# Minibinder variants against Immunity protein 49

The target is Immunity protein 49 from Actinomycetes, or possibly one domain of it.

Target sequence: MTDGSGTGGCECGATPGPLGECVDYYHAILAEEQADPEMYRWHTVVVCAYLLQHPARAYDKYLDGQFRLLQLYLDKGLDALLRVAAHQVARNRHGSRPGYDMAPLAEYAPLPRGGSPGPFRAGFCGLPFRDGSIVPDGYPAYGRRMESIAEATVESWRTLTA

Starting binder sequence: SSMKLLRYLIRKLFKVFAKEFGVNFKEFHGDEDDDEDFVTEEDVEDAPPELKDLYEQVEEVKKNPPSREKLPELMLDLVKYADKNFPQELGELF

Computed backbone of the complex, before any changes:
Amino acid sequence: MTDGSGTGGCECGATPGPLGECVDYYHAILAEEQADPEMYRWHTVVVCAYLLQHPARAYDKYLDGQFRLLQLYLDKGLDALLRVAAHQVARNRHGSRPGYDMAPLAEYAPLPRGGSPGPFRAGFCGLPFRDGSIVPDGYPAYGRRMESIAEATVESWRTLTA
Amino acid sequence: SSMKLLRYLIRKLFKVFAKEFGVNFKEFHGDEDDDEDFVTEEDVEDAPPELKDLYEQVEEVKKNPPSREKLPELMLDLVKYADKNFPQELGELF
């Protein structure tokens, strides 16, 4: 079976971009963030949005927490999200099973159930890629695109009946 | 185990990134001092060939850090390996 990476084949509804499929964008971002602390600031947004846009690739029990994290991001901004993300890393360092502390997330709506969320109006294949860079227009532009992707992700999931 | 060795390699390459780029990711990657150095010779010897190749590459990078532009290429190889073998843990590994 093909992986569905051809034109119009992605579960999120994306058509491949210059870098390739959604997964190629995801991999490139994850790798480049390690050398770029400003880019890394959106790491949690990238992971949550990618998995929520590709739920077949996700571990189902984490999607609810990821959905609430995107809502937190859109509601309270990147700095609030970074504080929650730093807490999770500290828990993992002490040998705790990886997971999301739900206390700061409790006020946000749970993940709707019983449907397919795609297609999404903004996704990873829409990110610019020029001259070997996934951030060719700088970090403020990257942040605006991550916010647009997060908005599209939450919007599509919210429209499901559950 | 392969996951243990993979975490070790990511943390070691992260240390190279931190030195070469003068950056501090501790808030996102945790304290490296105690856990990352706990990899046995058996962990390496029993690892799949792809992971052994990555181990050798990370060790070479530690000795001869590559240019800033080439360091992400090895990290990309680790990302791809992790997605292939541990897709559920990918976002937490990095």
């Amino acid at each position: 079976m093909t992986d569905g990476s051809g034109t119009g084949g992605c579960e999120c509804g994306a058509t491949p971009g210059p870098l390739g499929e959604c997964v190629d964008y995801y991999h490139a971002i994850l790798a480049e963030e390690q050398a770029d602390p400003e880019m890394y600031r959106w790491h949690t947004v990238v992971v949550c949005a990618y998995l929520l846009q590709h739920p077949a690739r996700a571990y189902d029990k984490y999607l609810d927490g990821q959905f609430r994290l995107l809502q937190l991001y859109l509601d309270k901004g990147l700095d609030a999200l970074l504080r929650v993300a730093a807490h999770q890393v500290a828990r993992n360092r002490h040998g705790s099973r990886p997971g999301y502390d739900m206390a700061p997330l409790a006020e946000y709506a749970p993940l709707p159930r019983g449907g397919s969320p795609g297609p999404f109006r903004a996704g990873f294949c829409g990110l610019p890629f020029r001259d070997g860079s996934i951030v060719p227009d700088g970090y403020p532009a990257y942040g605006r695109r991550m916010e647009s992707i997060a908005e599209a992700t939450v919007e599509s999931w919210r429209t499901l009946t559950a | 185990s392969s996951m243990k060795l993979l975490r070790y390699l990511i943390r070691k390459l992260f240390k190279v990134f931190a030195k070469e780029f003068g950056v501090n990711f501790k808030e996102f990657h945790g304290d490296e001092d105690d856990d990352e150095d706990f990899v046995t010779e058996e962990d390496v010897e029993d690892a799949p060939p792809e992971l052994k190749d990555l181990y050798e590459q990370v060790e070479e990078v530690k000795k001869n850090p590559p240019s800033r532009e080439k360091l992400p290429e090895l990290m990309l190889d680790l990302v791809k390996y992790a997605d292939k073998n541990f897709p559920q843990e990918l976002g937490e590994l990095f």

All structures and effects of sequence changes described here are computational predictions, not measurements.

## 1. L76T/D83M

L76T/D83M is predicted to bind far worse than the starting design. In the original helix 4, Leu76 lies against target His27 and Ala31, while Asp83 hydrogen-bonds to His27 and forms a salt bridge with target Arg57. The mutant cannot be placed reliably, so its contacts are unknown, and neither swap can be blamed alone.

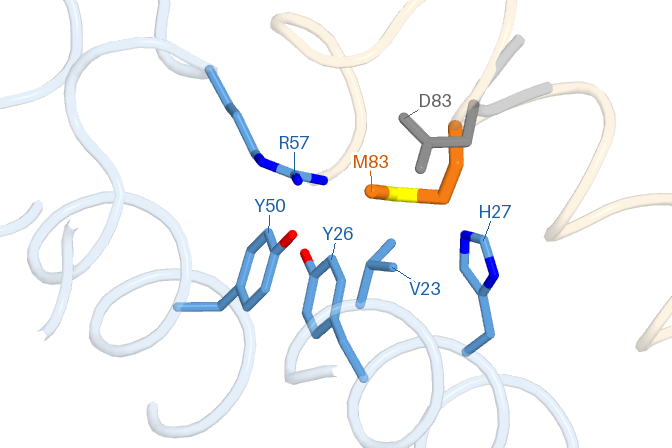
D83M, with the old side chain in gray, the new one in orange, and target Val23, Tyr26, His27, Tyr50 and Arg57 in blue. Each close-up shows one of several predicted models, with close polar atoms joined by dashes; the text counts only contacts that most of the models share.

## 2. V23M/H29M

V23M/H29M ranks about level with the starting design and is not kept. Binder loop position 23 moves its contact from target Pro37 to Ala35. Position 29 gives up a hydrogen bond to target Gln34 and contact with Tyr40, reaching Arg93 instead. These new contacts, plus a hydrogen bond from binder Gln88 to the target Arg57 backbone, may offset the losses.

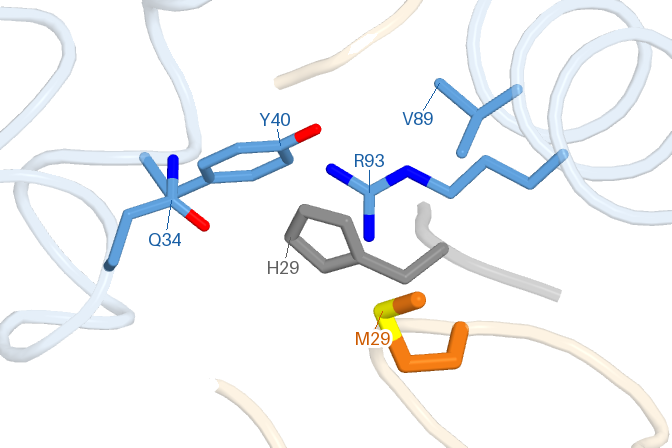
H29M with target Gln34, Tyr40, Val89 and Arg93.

## 3. R68K/P72I

R68K/P72I is predicted to strengthen binding greatly and becomes the best design so far. In binder helix 4, Arg68 and Pro72 only graze the target. Lys68 makes no lasting contact, but Ile72 rests against target Glu32, plausibly extending the helix's nonpolar face. The binder also settles differently, bringing its Glu27 and Phe28 to target Arg41. This mutant alone cannot separate the two swaps.

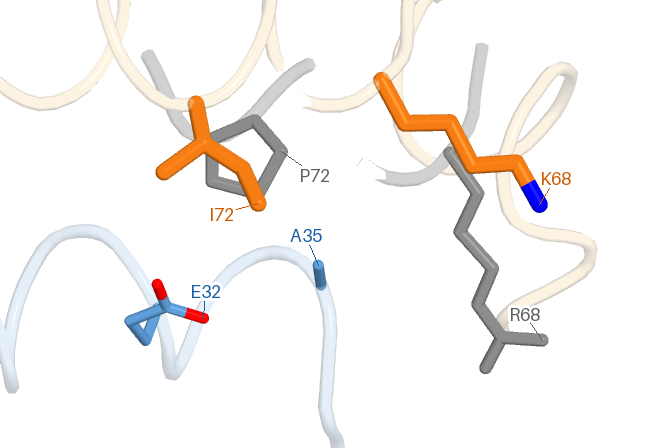
P72I and R68K with target Glu32 and Ala35.

## 4. E36S/V79Y

Predicted affinity is far lower with E36S/V79Y than for the best design so far. Binder loop position 36 loses its contact with target His94. Tyr79 meets target His27, Leu30 and Ala31 as valine does, and adds a hydrogen bond to the Leu30 backbone. However, the binder moves and its Phe25 leaves target Gln34, Pro37 and Tyr40. The tyrosine may be too bulky, though either swap could contribute.

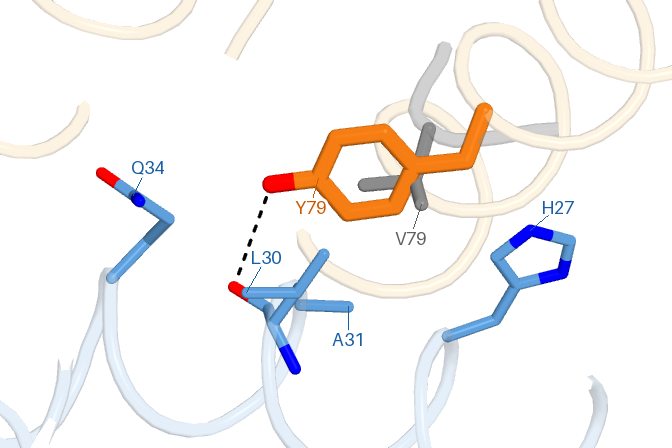
V79Y with target His27, Leu30, Ala31 and Gln34.

## 5. F25M

F25M is predicted to bind better and joins R68K/P72I in the best design so far. In the binder loop, methionine keeps the ring's contacts with target Gln34, Pro37 and Tyr40, dropping Glu33. Binder His29 regains its hydrogen bond to Gln34, although Glu27 loses a salt bridge to target Arg41. A slimmer, flexible side chain may let the loop fit more comfortably.

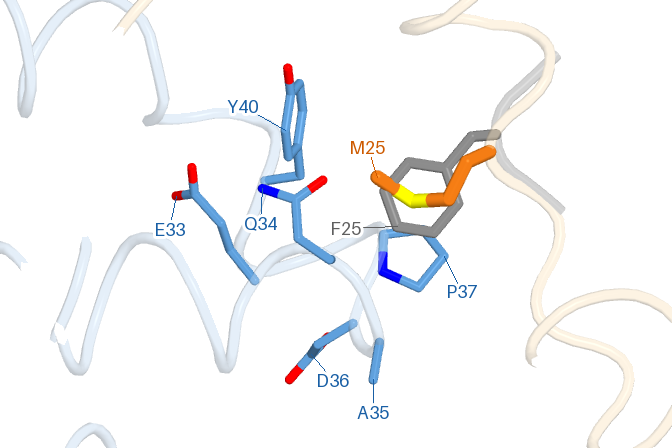
F25M with target Glu33, Gln34, Ala35, Asp36, Pro37 and Tyr40.

## 6. L76K

L76K leaves predicted affinity about the same and is not carried forward. Like leucine, lysine at this helix 4 position touches target His27 and Ala31. Its long hydrocarbon stem probably stands in for leucine while the charged tip stays in water.

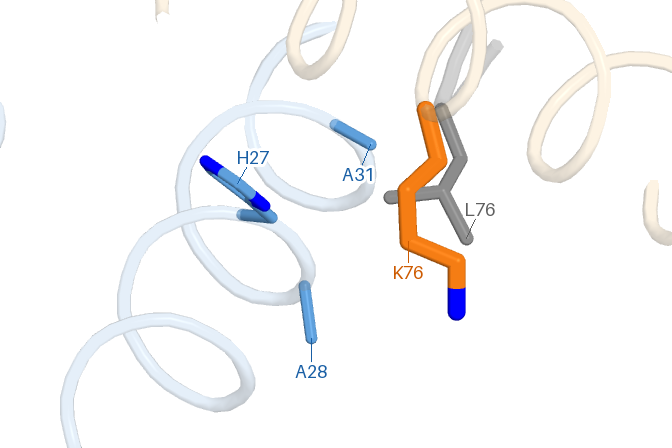
L76K with target His27, Ala28 and Ala31.

## 7. F94N

F94N ranks lower than the best design so far. Phe94, the binder's last residue, leans on target Gln34 and hydrogen-bonds through its backbone to Gln34 and Tyr40. Asn94 bonds to target Tyr40 and Arg93 but leaves Gln34, suggesting that the new polar contacts cannot replace the fit that phenylalanine provides.

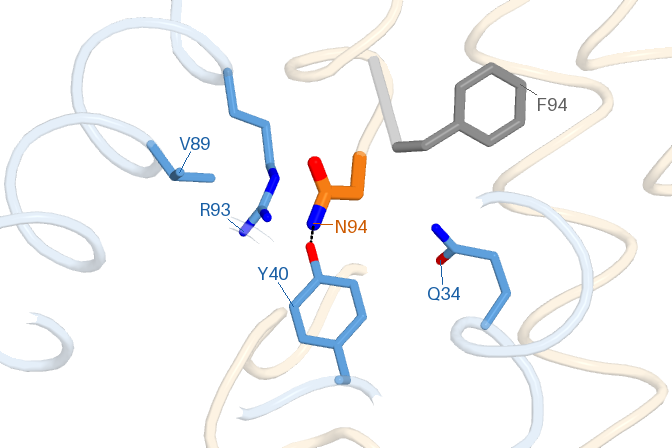
F94N with target Gln34, Tyr40, Val89 and Arg93.

## 8. F14N/L76M

With F14N/L76M, predicted binding is essentially unchanged, and neither swap is kept. In binder helix 1, position 14 trades packing against target Gln34 for a hydrogen bond to it. Met76 retains target His27 and Ala31 and also reaches Ala28. Both positions appear tolerant, although opposing effects could be cancelling.

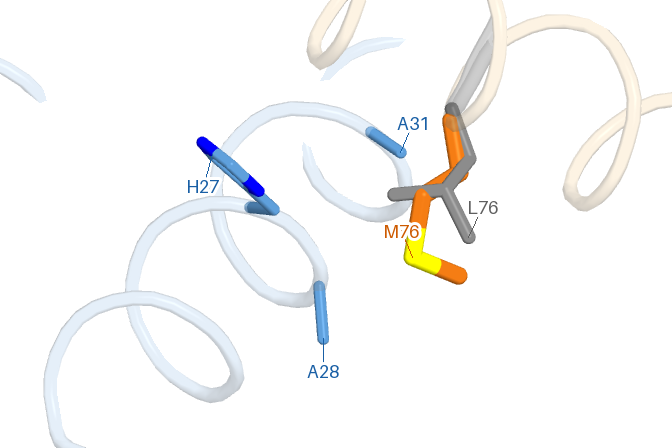
L76M with target His27, Ala28 and Ala31.

## 9. V79E

V79E is predicted to weaken binding sharply. Glutamate occupies valine's site against target His27, Leu30 and Ala31, even adding a hydrogen bond to the Ala31 backbone. The likely cost is burying a charge on a largely nonpolar patch. Among other changes, binder Lys80 loses contact with target His27, and binder Phe94 stops leaning on Gln34.

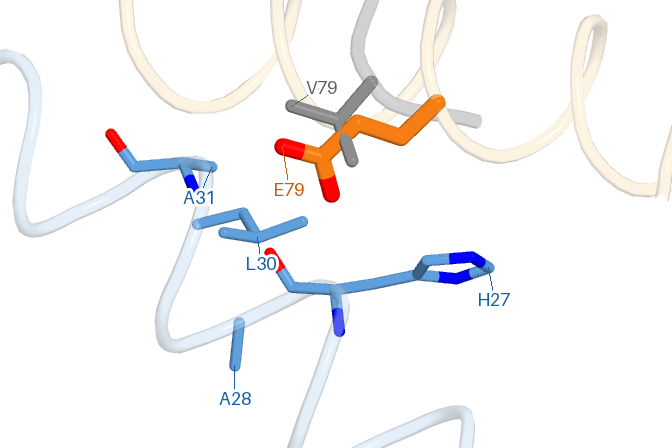
V79E with target His27, Ala28, Leu30 and Ala31.

## 10. H29M/E32K

H29M/E32K ranks far below the best design so far. Binder His29 bonds to target Gln34 and touches Tyr40, whereas Met29 only brushes the region around target Val89. Binder Glu32 lies against target Arg93, but Lys32 finds no stable partner, and the binder repositions. Since H29M is tolerated in mutant 2, repulsion between Lys32 and Arg93 is a plausible cause, though the backgrounds differ and neither swap is tested alone.

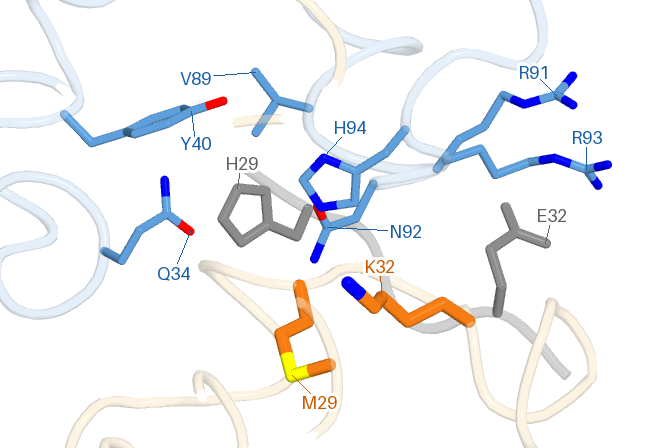
H29M and E32K with target Gln34, Tyr40, Val89, Arg93 and His94.

## 11. K68R

K68R, which restores the starting residue, ranks about the same, so Lys68 stays. Arginine hydrogen-bonds to the backbone of target Ala35, which lysine merely skims, without evident benefit. This indifference points to P72I as the main source of the gain in mutant 3.

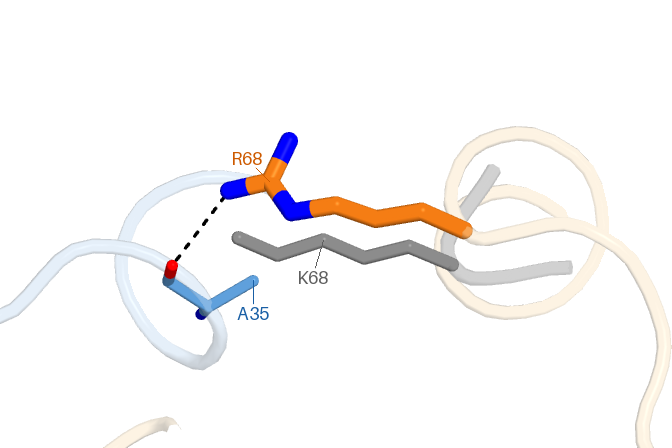
K68R with target Ala35.

## 12. F28T/E92A

F28T/E92A is predicted to bind far worse. In the binder loop, Phe28 spans target Pro37, Tyr40 and Arg41. The smaller, polar threonine reaches only Tyr40, and binder Met25 also comes away from Pro37 and Tyr40. Binder position 92 has no consistent target partner as either residue, so lost loop packing is the likelier explanation, though E92A may contribute.

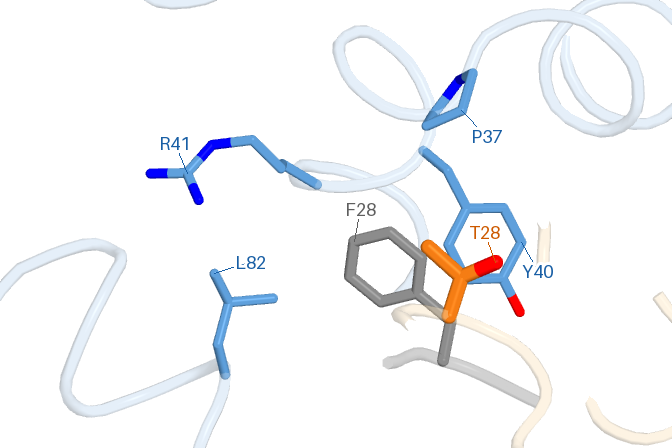
F28T with target Pro37, Tyr40, Arg41 and Leu82.

## 13. F28I

F28I lowers predicted affinity. Isoleucine keeps target Pro37 and Tyr40 but falls short of Arg41. Being hydrophobic therefore seems insufficient here, and the reach and flat face of the phenylalanine ring probably matter too.

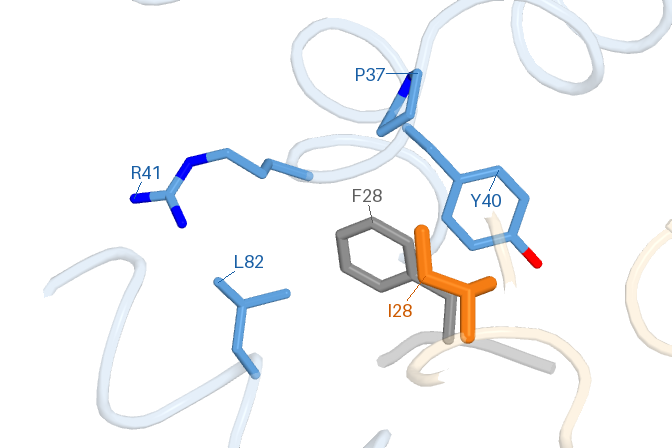
F28I with target Pro37, Tyr40, Arg41 and Leu82.

## 14. R11Y/V23D

The R11Y/V23D mutant ranks far lower. Binder Val23 covers target Ala35 and Pro37, and aspartate holds on to neither. New contacts from binder Tyr11 in helix 1 to target Arg93, and from binder Asn24 to Pro37, do not compensate. A carboxylate probably suits this nonpolar spot poorly, but its effect cannot be separated from that of R11Y.

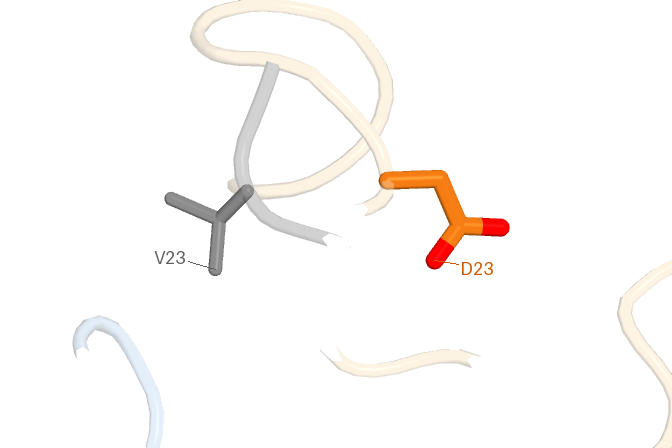
V23D, with the old binder overlaid on the new pose and no target residue near enough to draw.

## 15. V79L/F94H

V79L/F94H is predicted to weaken binding greatly. Binder Leu79 keeps target His27 but loses Leu30 and Ala31. Binder His94 touches Leu30 and gives up the backbone hydrogen bonds to target Gln34 and Tyr40. The binder sits differently, with its Met25 and Phe28 both leaving target Pro37. Either swap could drive this rearrangement.

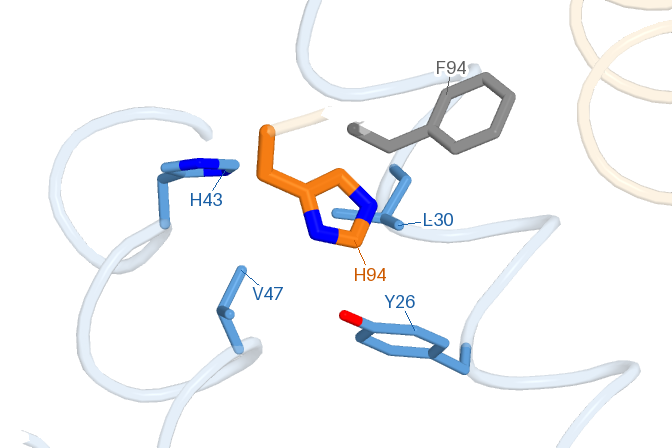
F94H, with the old binder overlaid on the new pose, beside target Tyr26, Leu30, His43 and Val47.

## 16. N24D/E56D

N24D/E56D makes no appreciable difference to predicted binding and is not kept. Binder loop position 24 only grazes target Pro37 as either residue, and position 56 in helix 3 stays unengaged. Conservative swaps at or beyond the interface's edge would be expected to matter little.

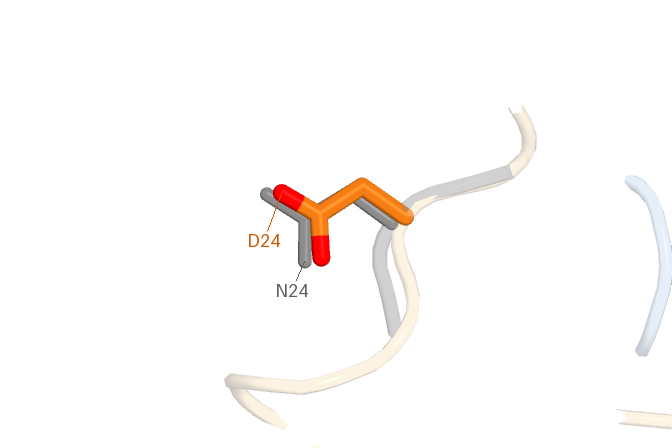
N24D, with no target residue near enough to draw.

## 17. F94Y

F94Y is predicted to bind worse than the best design so far. Tyrosine still rests against target Gln34 and keeps the backbone hydrogen bond to Tyr40, but the one to Gln34 is gone. Accommodating the extra hydroxyl may nudge the binder's terminus out of position.

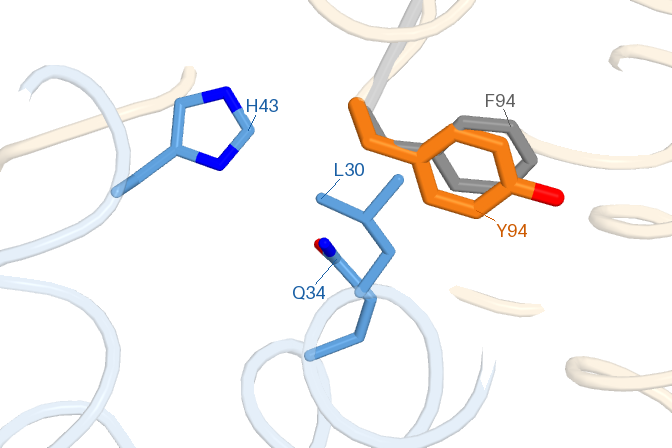
F94Y with target Leu30, Gln34 and His43.

## The best design and what the target wants

The best design overall is mutant 5, which carries F25M/R68K/P72I. It is predicted to bind far better than the starting design, and its interface is modelled with confidence.

Final binder sequence: SSMKLLRYLIRKLFKVFAKEFGVNMKEFHGDEDDDEDFVTEEDVEDAPPELKDLYEQVEEVKKNPPSKEKLIELMLDLVKYADKNFPQELGELF

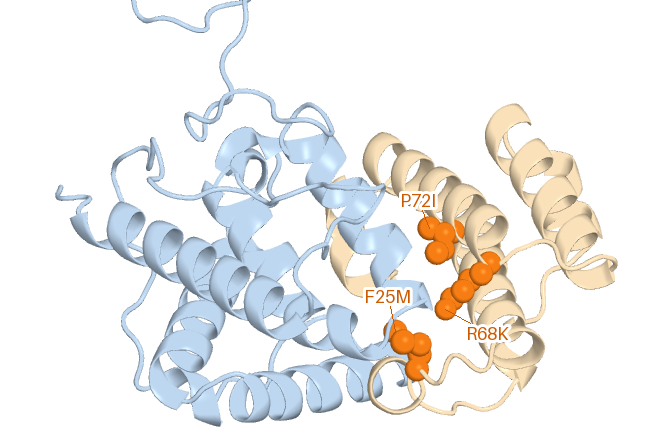
The final complex, with the target in pale blue, the binder in pale orange and the side chains changed by F25M/R68K/P72I as orange spheres.

The predictions favor a mostly nonpolar helix face along the target stretch from His27 to Ala35, supplied by binder Ile72, Met75, Leu76 and Val79. Isoleucine appears preferable to proline at 72, and position 79 seems to need a compact, uncharged side chain. Beside them, binder Asp83 hydrogen-bonds to target His27, though its contribution is not isolated.

Around target Gln34, Pro37, Tyr40 and Arg41, the predictions favor a closely fitted binder loop: a small hydrophobic residue at 23, flexible methionine at 25 and an aromatic ring at 28, with His29 bonding to Gln34. At the binder's terminus, Phe94 ranks above both asparagine and tyrosine, and its backbone bonds to target Gln34 and Tyr40.

The clearest things to avoid are a negative charge at binder position 79, loss of the ring at 28 and polar replacements at 94. Paired swaps also caution, less firmly, against extra bulk at 79, aspartate at 23, lysine at 32 and removing Asp83. Binder positions 68 and 76 accept other long side chains, and an added hydrogen bond does not by itself raise predicted affinity.